# Side-chain replacements in a nanobody against a DUF2249 protein

The target was a DUF2249 domain-containing protein from unclassified Methanimicrococcus, possibly a single domain of it.

Target sequence: MTEQKIFVELDQNGIKSNFEIDLSKLKTAGDILKELKINEETALLFFKEKPIPFDEKMEKIIEETGIENIHDGDFRILKVIFDE

Starting nanobody, numbered sequentially along the chain: QVKLQQSGGGLVQPGGSLRLSCAASESISGVLAMGWYRQAPGNQRELVATIQEYVGIKYADSVKGRFTISRDNAKNTVYLQMNNLEPGDTAVYYCNLVIQVGPRDYEQYWGQGTQVTVSS

Modelled complex:
């Protein structure tokens, strides 16, 4: 069992933050939002500058891209509605 | 400078229909999403429907089967057809546009809002 992490960039009104998530906790891309407690109805999710659906399988993304080619900030979240 | 002009809305009885429109002031490159959100008094603004490039259409569960979002790319306009309206649909409806202005940079635009009131 290999512990691997991804780093996700959150863009909230132009303010960018970075979060670390254990890859083992993610089955779909939308699980990134669940781990960060972000409402998926108010956010967009990106991989390598392209929007991706929340039900996209993480295993597929990693298999097609290669884990060594996934860099910090390749996963990004854009908040459309900001929490107060 | 992009401006979003909304039209439609108004007062309707339960079971009725309305169609909302939201037109961008000019042709826009880099569109990532266009959609509709709504806000009732005392509540947070919530998703109604959105069209996302490369992803598709998403609806809030509360409106599935009753509302239809569509887009006319030639007119830079997004529509919301609302059928079988319920009192719980009463809210101010806002159009949203998300564009990519750089590899990791985005801008959002909001329409002015239009009131939808469903009352017997």
């Amino acid at each position: 069992m290999t512990e691997q992490k991804i780093f996700v960039e959150l863009d909230q009104n132009g303010i960018k933050s970075n979060f670390e998530i254990d890859l083992s906790k993610l089955k779909t891309a939308g699980d990134i939002l669940k781990e960060l407690k972000i409402n998926e109805e108010t956010a967009l999710l990106f991989f390598k500058e392209k929007p991706i659906p929340f039900d996209e399988k993480m295993e597929k993304i990693i298999e097609e891209t290669g884990i060594e080619n996934i860099h910090d900030g390749d996963f990004r979240i854009l908040k459309v509605i900001f929490d107060e | 400078q992009v401006k979003l002009q909304q039209s439609g809305g108004g007062l309707v009885q339960p079971g009725g229909s309305l169609r909302l429109s939201c037109a961008a002031s000019e042709s826009i490159s880099g569109v990532l999403a266009m959609g509709w959100y709504r806000q009732a008094p005392g509540n947070q603004r919530e998703l109604v429907a959105t069209i996302q490039e490369y992803v598709g259409i998403k609806y809030a569960d509360s409106v599935k089967g009753r509302f239809t979002i569509s887009r006319d790319n030639a007119k830079n306009t997004v529509y919301l057809q609302m059928n079988n309206l319920e009192p719980g649909d009463t809210a101010v409806y806002y159009c949203n546009l998300v564009i990519q202005v750089g590899p990791r940079d985005y801008e959002q635009y909001w329409g002015q809002g239009t009131q939808v009131t469903v009352s017997s």

Structures and outcomes alike were computed rather than measured, with each effect resting on how a predicted interface scored.

1. The variant carrying P103R, R104F and D105R ranked far worse than its parent, the starting design. In the parent's CDR3, Pro103 had grazed the target, Arg104 had made a backbone hydrogen bond with target Lys16, and Asp105 had formed a salt bridge with that lysine. Arginine at 105 might have repelled Lys16, but without a reliable pose the three replacements could not be disentangled.

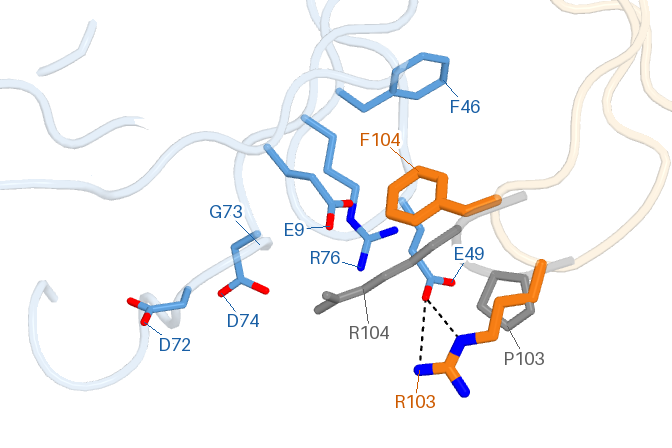
R104F and P103R near target Glu49 and Arg76, with old side chains gray, new ones orange and target residues blue. The close-ups each come from a single predicted structure, whose polar contacts are dashed; the text counts only contacts that most of the models share.

2. With V55G in CDR2, computed binding went down. Val55 had rested against target Pro51, Ile52 and Pro53. The variant could not be placed with confidence, but glycine has no side chain and presumably left this nonpolar patch uncovered.

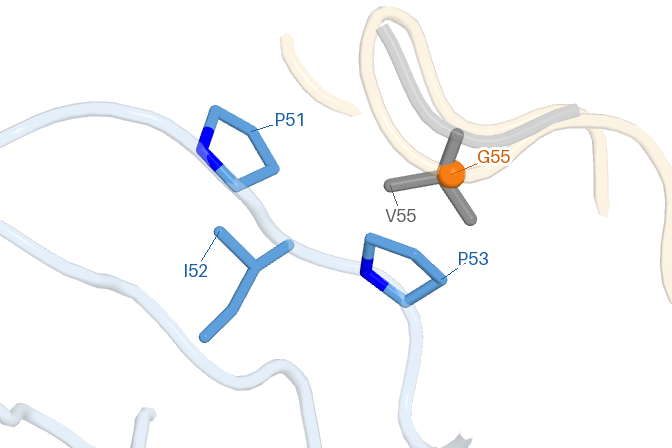
V55G laid onto the parent's pose, beside target Pro51, Ile52 and Pro53.

3. Q52I, also in CDR2, scored level with the parent, which was retained. Gln52 had touched target Leu44, and the isoleucine reached Val80 and Ile81 as well. However, the pose shifted, and framework Tyr37 lost its packing against those same two residues. The gains and losses apparently cancelled.

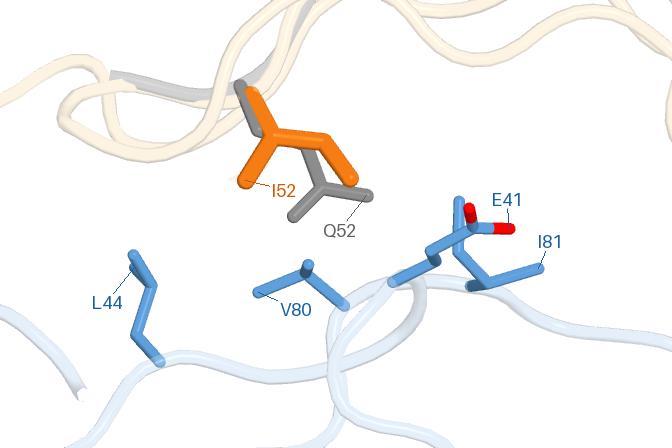
Q52I with target Leu44, Val80 and Ile81, the parent laid onto the new pose.

4. The CDR2 replacement K58N ranked worse. Lys58 had only brushed target Glu40, Glu41 and Phe54, and the variant's pose was uncertain. A long, positive side chain may have suited this acidic spot better than a short, neutral one, even without close contact.

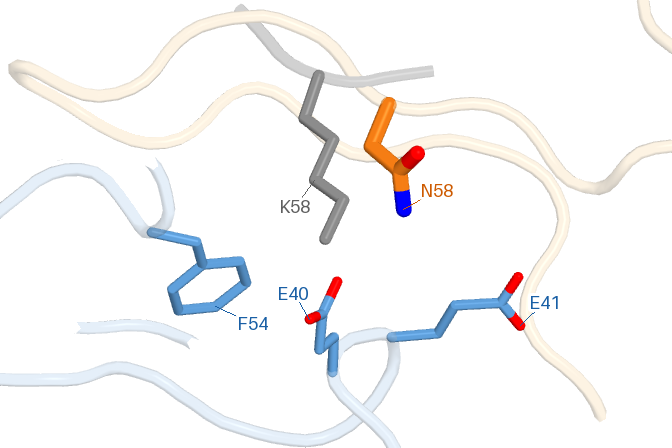
K58N near target Glu40, Glu41 and Phe54.

5. D105S left computed binding essentially unchanged and was not kept. The salt bridge to target Lys16 disappeared, and the serine found no lasting partner, while binder Arg104 gained a hydrogen bond to the backbone of target Asp72. The bridge therefore looked dispensable, as exposed ion pairs often are.

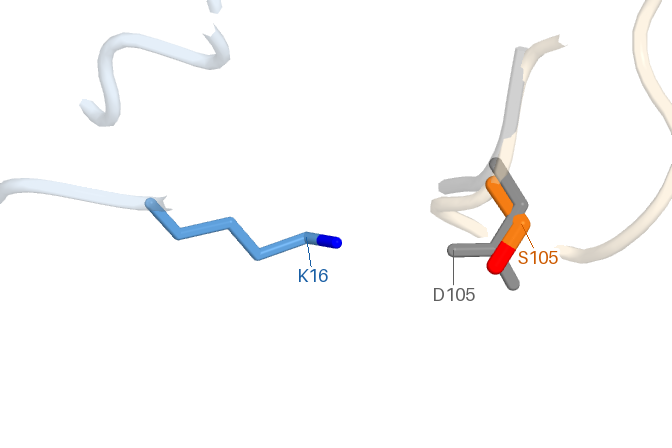
D105S beside target Lys16.

6. Together, P103L, R104G and Q108M ranked alongside the parent and did not displace it. Leu103 settled against target Glu49, and the Gly104 backbone hydrogen-bonded to target Lys16, Glu49 and Arg76. Met108 kept the contact with target Val80 and added Phe82, but gave up the glutamine's bond to the Lys79 backbone. Binder Tyr106 also lost its bond to target Arg76, so CDR3 seemed to have traded contacts evenly.

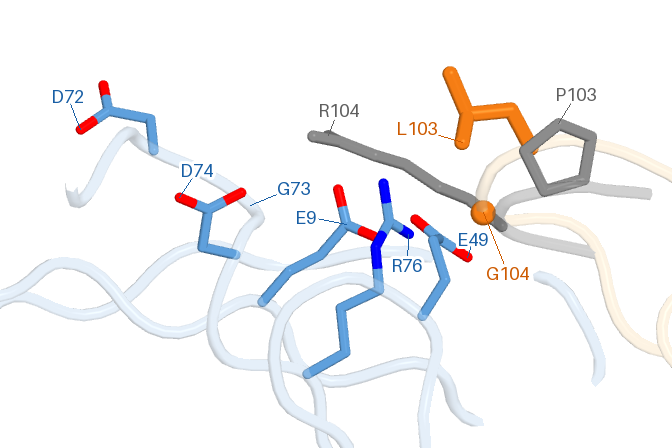
R104G and P103L near target Glu49 and Arg76.

7. L32H in CDR1 scored below the parent. Leu32 had lain against target Phe46 and Pro51, a nonpolar surface that probably suited the more polar histidine poorly. No dependable pose emerged to confirm this.

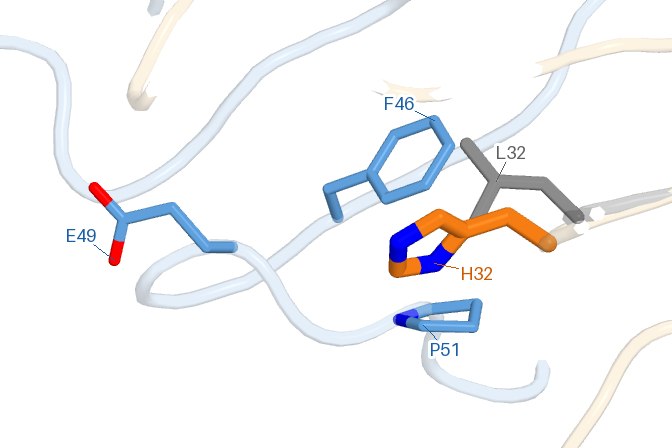
L32H beside target Phe46, Glu49 and Pro51.

8. Computed binding went down with Y54V, N96P and D105E. Binder Val54 extended the tyrosine's contact with target Pro51 to Ile52 and Pro53. Pro96 met target Phe82, whereas Asn96 had skimmed Val80, and Glu105 did not maintain the bridge to target Lys16. The pose shifted, separating framework Tyr37 and Arg45 from target Ile81, but no single replacement could be blamed.

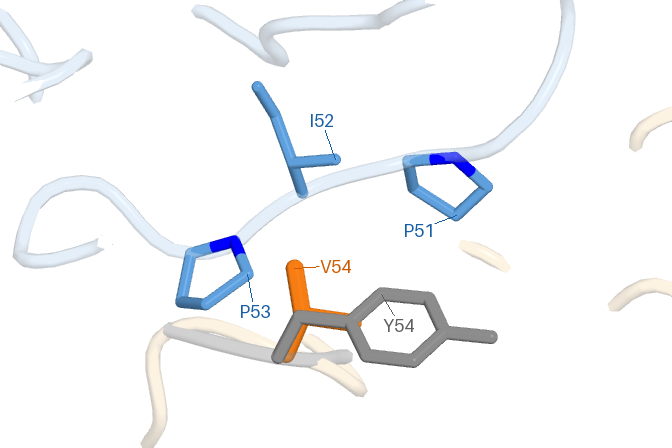
Y54V with target Pro51, Ile52 and Pro53, the parent laid onto the new pose.

9. A variant combining L32Y, Q100N and P103A ranked worse. Tyr32 preserved the contacts with target Phe46 and Pro51 and added a hydrogen bond to the Glu49 backbone. Asn100 lost the glutamine's faint touch on target Glu49, Ala103 remained peripheral, and binder Tyr106 lost its bond to target Arg76. These small changes did not clearly explain the decline.

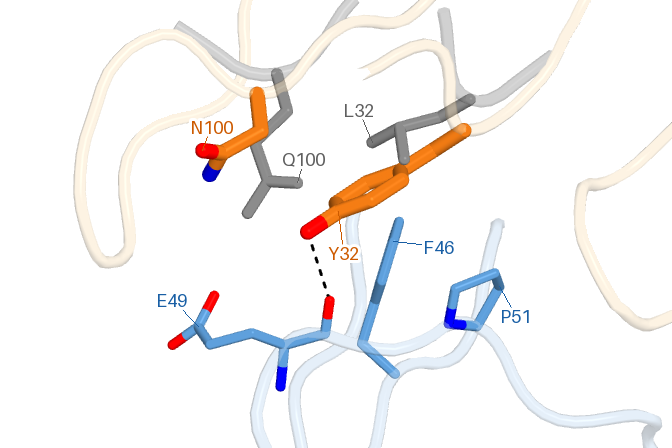
L32Y and Q100N near target Phe46, Glu49 and Pro51.

10. With K58R, V98I and P103L, computed binding went up, and this variant became the parent. Where lysine had made only glancing contact, Arg58 hydrogen-bonded to the backbone of target Glu40 and lay against Phe54, roles suited to its flat, hydrogen-donating guanidinium group. Ile98 stayed on target Leu44, and Leu103 made firmer contact with Glu49 than proline had. Framework Tyr37 and Arg45 moved from target Ile81 to Phe82, and Tyr37 gained a bond to the Glu41 backbone. The improvement could be credited only to the three replacements together.

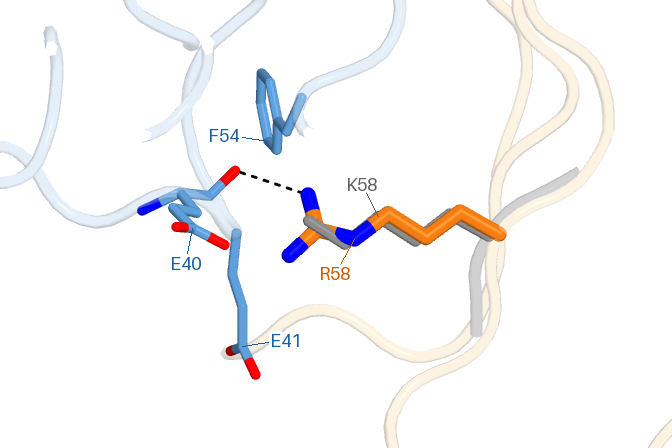
K58R beside target Glu40, Glu41 and Phe54.

11. Q52I, tried on the new parent, scored far below it. The isoleucine again reached target Leu44, Val80 and Ile81, and again the pose shifted. This time Tyr37 lost its bond to the target Glu41 backbone and Arg45 left Phe82, both recently acquired contacts. A replacement that had been neutral apparently became costly once there was a better arrangement to disturb.

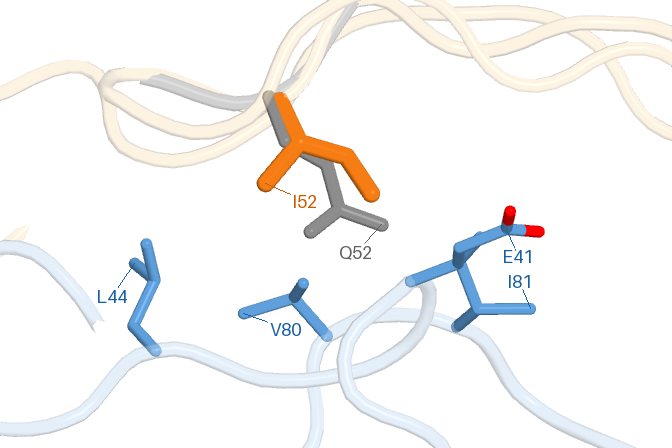
Q52I with target Glu41, Leu44, Val80 and Ile81, the parent laid onto the new pose.

12. V55A ranked worse than the parent. Alanine still touched target Ile52 and Pro53 but no longer reached Pro51. Together with the glycine result, this suggested that the patch needed the bulk of valine's branched side chain.

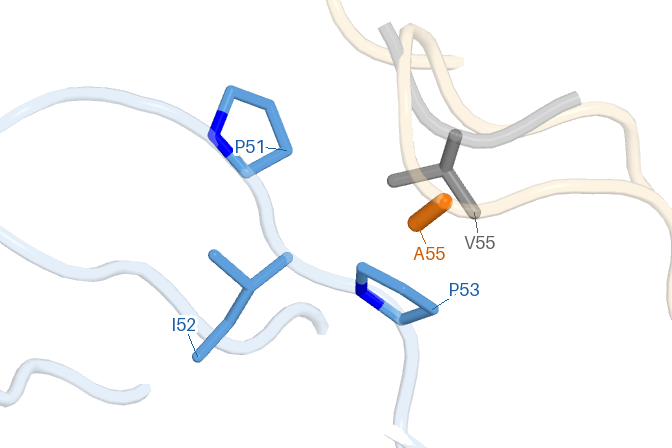
V55A beside target Pro51, Ile52 and Pro53.

13. Computed binding went down sharply with L103G, D105R and Q108E, and the pose was unreliable. Glycine removed the side chain that had lain against target Glu49, while arginine put a positive charge where Asp105 had sat loosely near target Lys16. Gln108 had hydrogen-bonded to the backbone of target Lys79 and Ile81, and glutamate's side chain cannot normally donate such bonds. Any of these could have contributed.

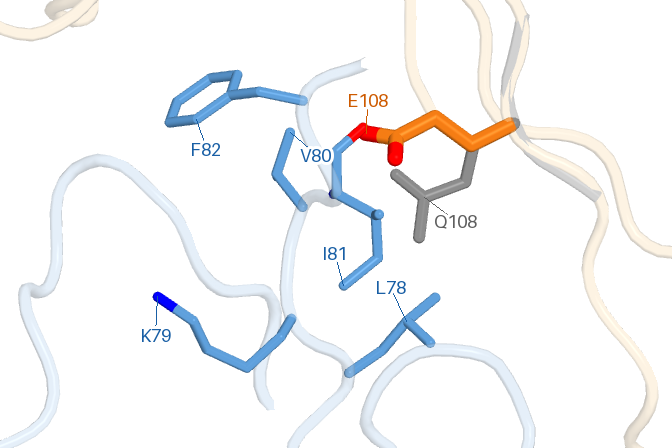
Q108E laid onto the parent's pose, beside target Lys79, Val80 and Ile81.

14. The CDR2 combination Y54F, V55G and R58Y ranked far worse, with no trustworthy pose. It removed the hydroxyl from the ring touching target Pro51, the valine covering Pro51 to Pro53, and the arginine bonded to Glu40. V55G had already been unfavorable alone, so the effects of the other two remained unclear.

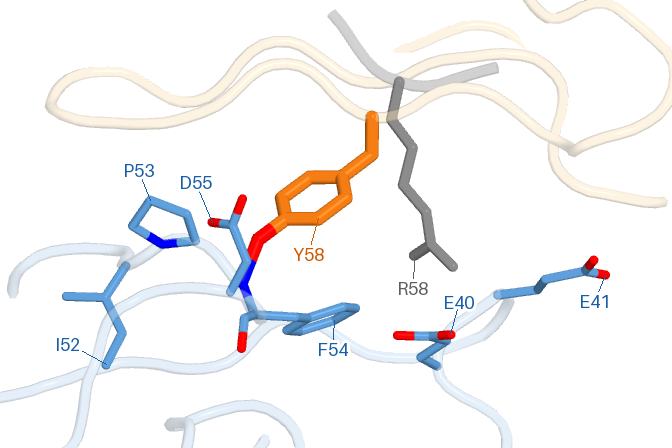
R58Y near target Glu40, Glu41 and Phe54.

15. Y106E in CDR3 scored above the parent and was carried forward. Tyr106 had contacted target Phe46 and Leu78 and hydrogen-bonded to Arg76. The glutamate gave up Phe46, kept Leu78 and formed a salt bridge with Arg76. This charge pairing probably outweighed both the lost ring and the nearby negative charge of target Asp11.

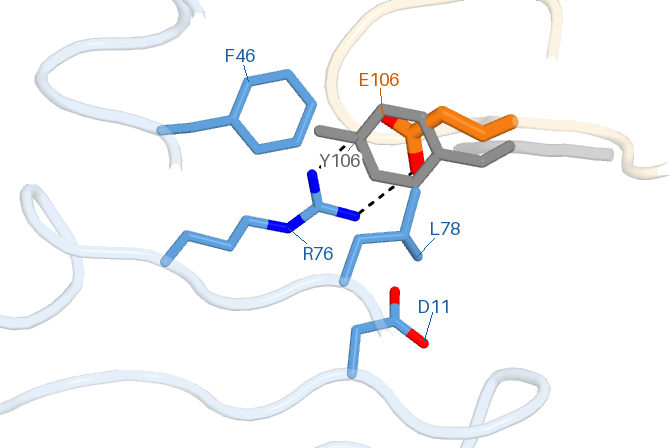
Y106E among target Asp11, Phe46, Arg76 and Leu78.

16. R58T sent computed binding steeply down. Arg58 had hydrogen-bonded to the backbone of target Glu40 and pressed against both Glu40 and Phe54, whereas threonine held no stable contact. As with asparagine earlier, a short, neutral side chain seemed unable to serve this site.

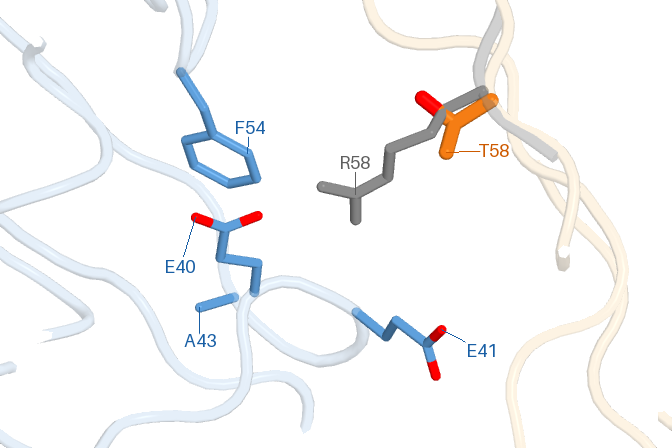
R58T near target Glu40, Glu41 and Phe54.

17. Y54L, N96Q and R104Q together scored far below the parent and gave no convincing pose. Binder Tyr54 had touched target Pro51, and Asn96 had been marginal. Arg104 by now formed salt bridges with target Glu9 and Glu49 and a hydrogen bond to the Gly73 backbone, despite lying close to the like-charged Arg76. Losing those bridges was a plausible cause, though R104Q was not tested alone.

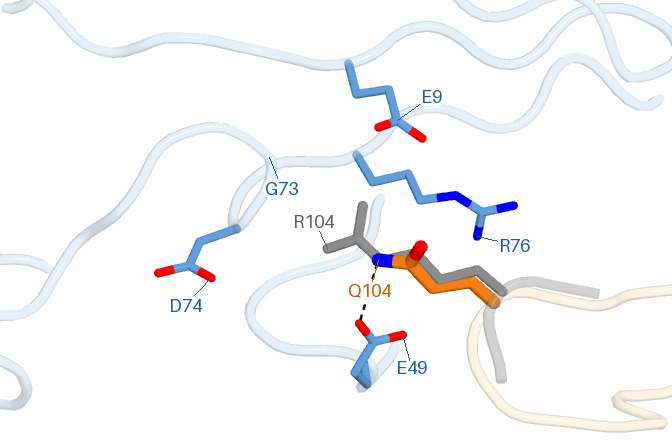
R104Q near target Glu9, Glu49, Gly73 and Arg76.

18. A33M in CDR1 ranked better and was kept. Ala33 had scarcely reached target Leu44, whereas methionine made full contact with it. The longer, flexible nonpolar side chain probably filled spare room beside the leucine.

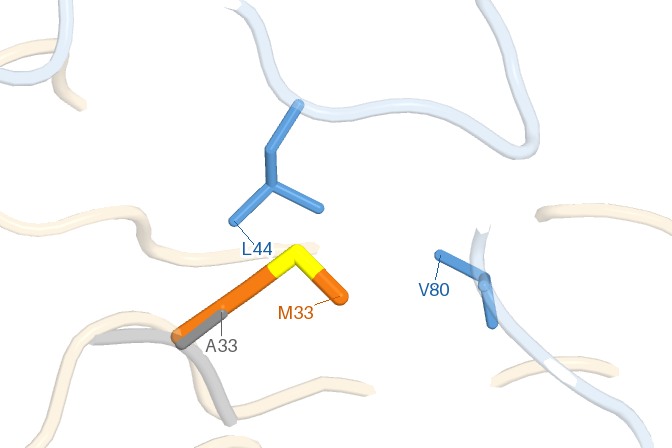
A33M beside target Leu44 and Val80.

That last variant was the best overall. It carried A33M, K58R, V98I, P103L and Y106E, ranked far better than the starting design, and had a confidently predicted interface.

Final nanobody: QVKLQQSGGGLVQPGGSLRLSCAASESISGVLMMGWYRQAPGNQRELVATIQEYVGIRYADSVKGRFTISRDNAKNTVYLQMNNLEPGDTAVYYCNLIIQVGLRDEEQYWGQGTQVTVSS

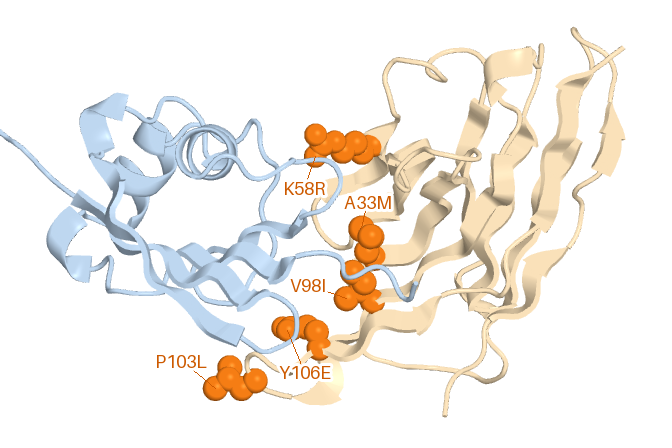
The final complex, with the target pale blue, the binder pale orange and the side chains that differ from the start as orange spheres.

The predictions favored nonpolar cover for the middle of this site: binder Leu32 on target Phe46, Met33 and Ile98 on Leu44, and Val55 across Pro51 to Pro53, helped by binder Tyr54. Framework Tyr37, Arg45 and Trp110, together with Gln108 in CDR3, held the target stretch from Lys79 to Asp83 through packing, backbone hydrogen bonds and a salt bridge.

Around these contacts, the predictions favored complementary charges. The clearest cases were arginine at binder position 58, which ended in a salt bridge with target Glu40, and glutamate at 106, facing target Arg76. Binder Arg104 paired with target Glu9 and Glu49, although glycine had been tolerated there in an earlier combination, and Asp105 appeared expendable.

The replacements to avoid, by the same predictions, were smaller residues at 55, short neutral ones at 58, histidine at 32, and isoleucine at 52, which added local contacts but shifted the whole pose without improving computed binding.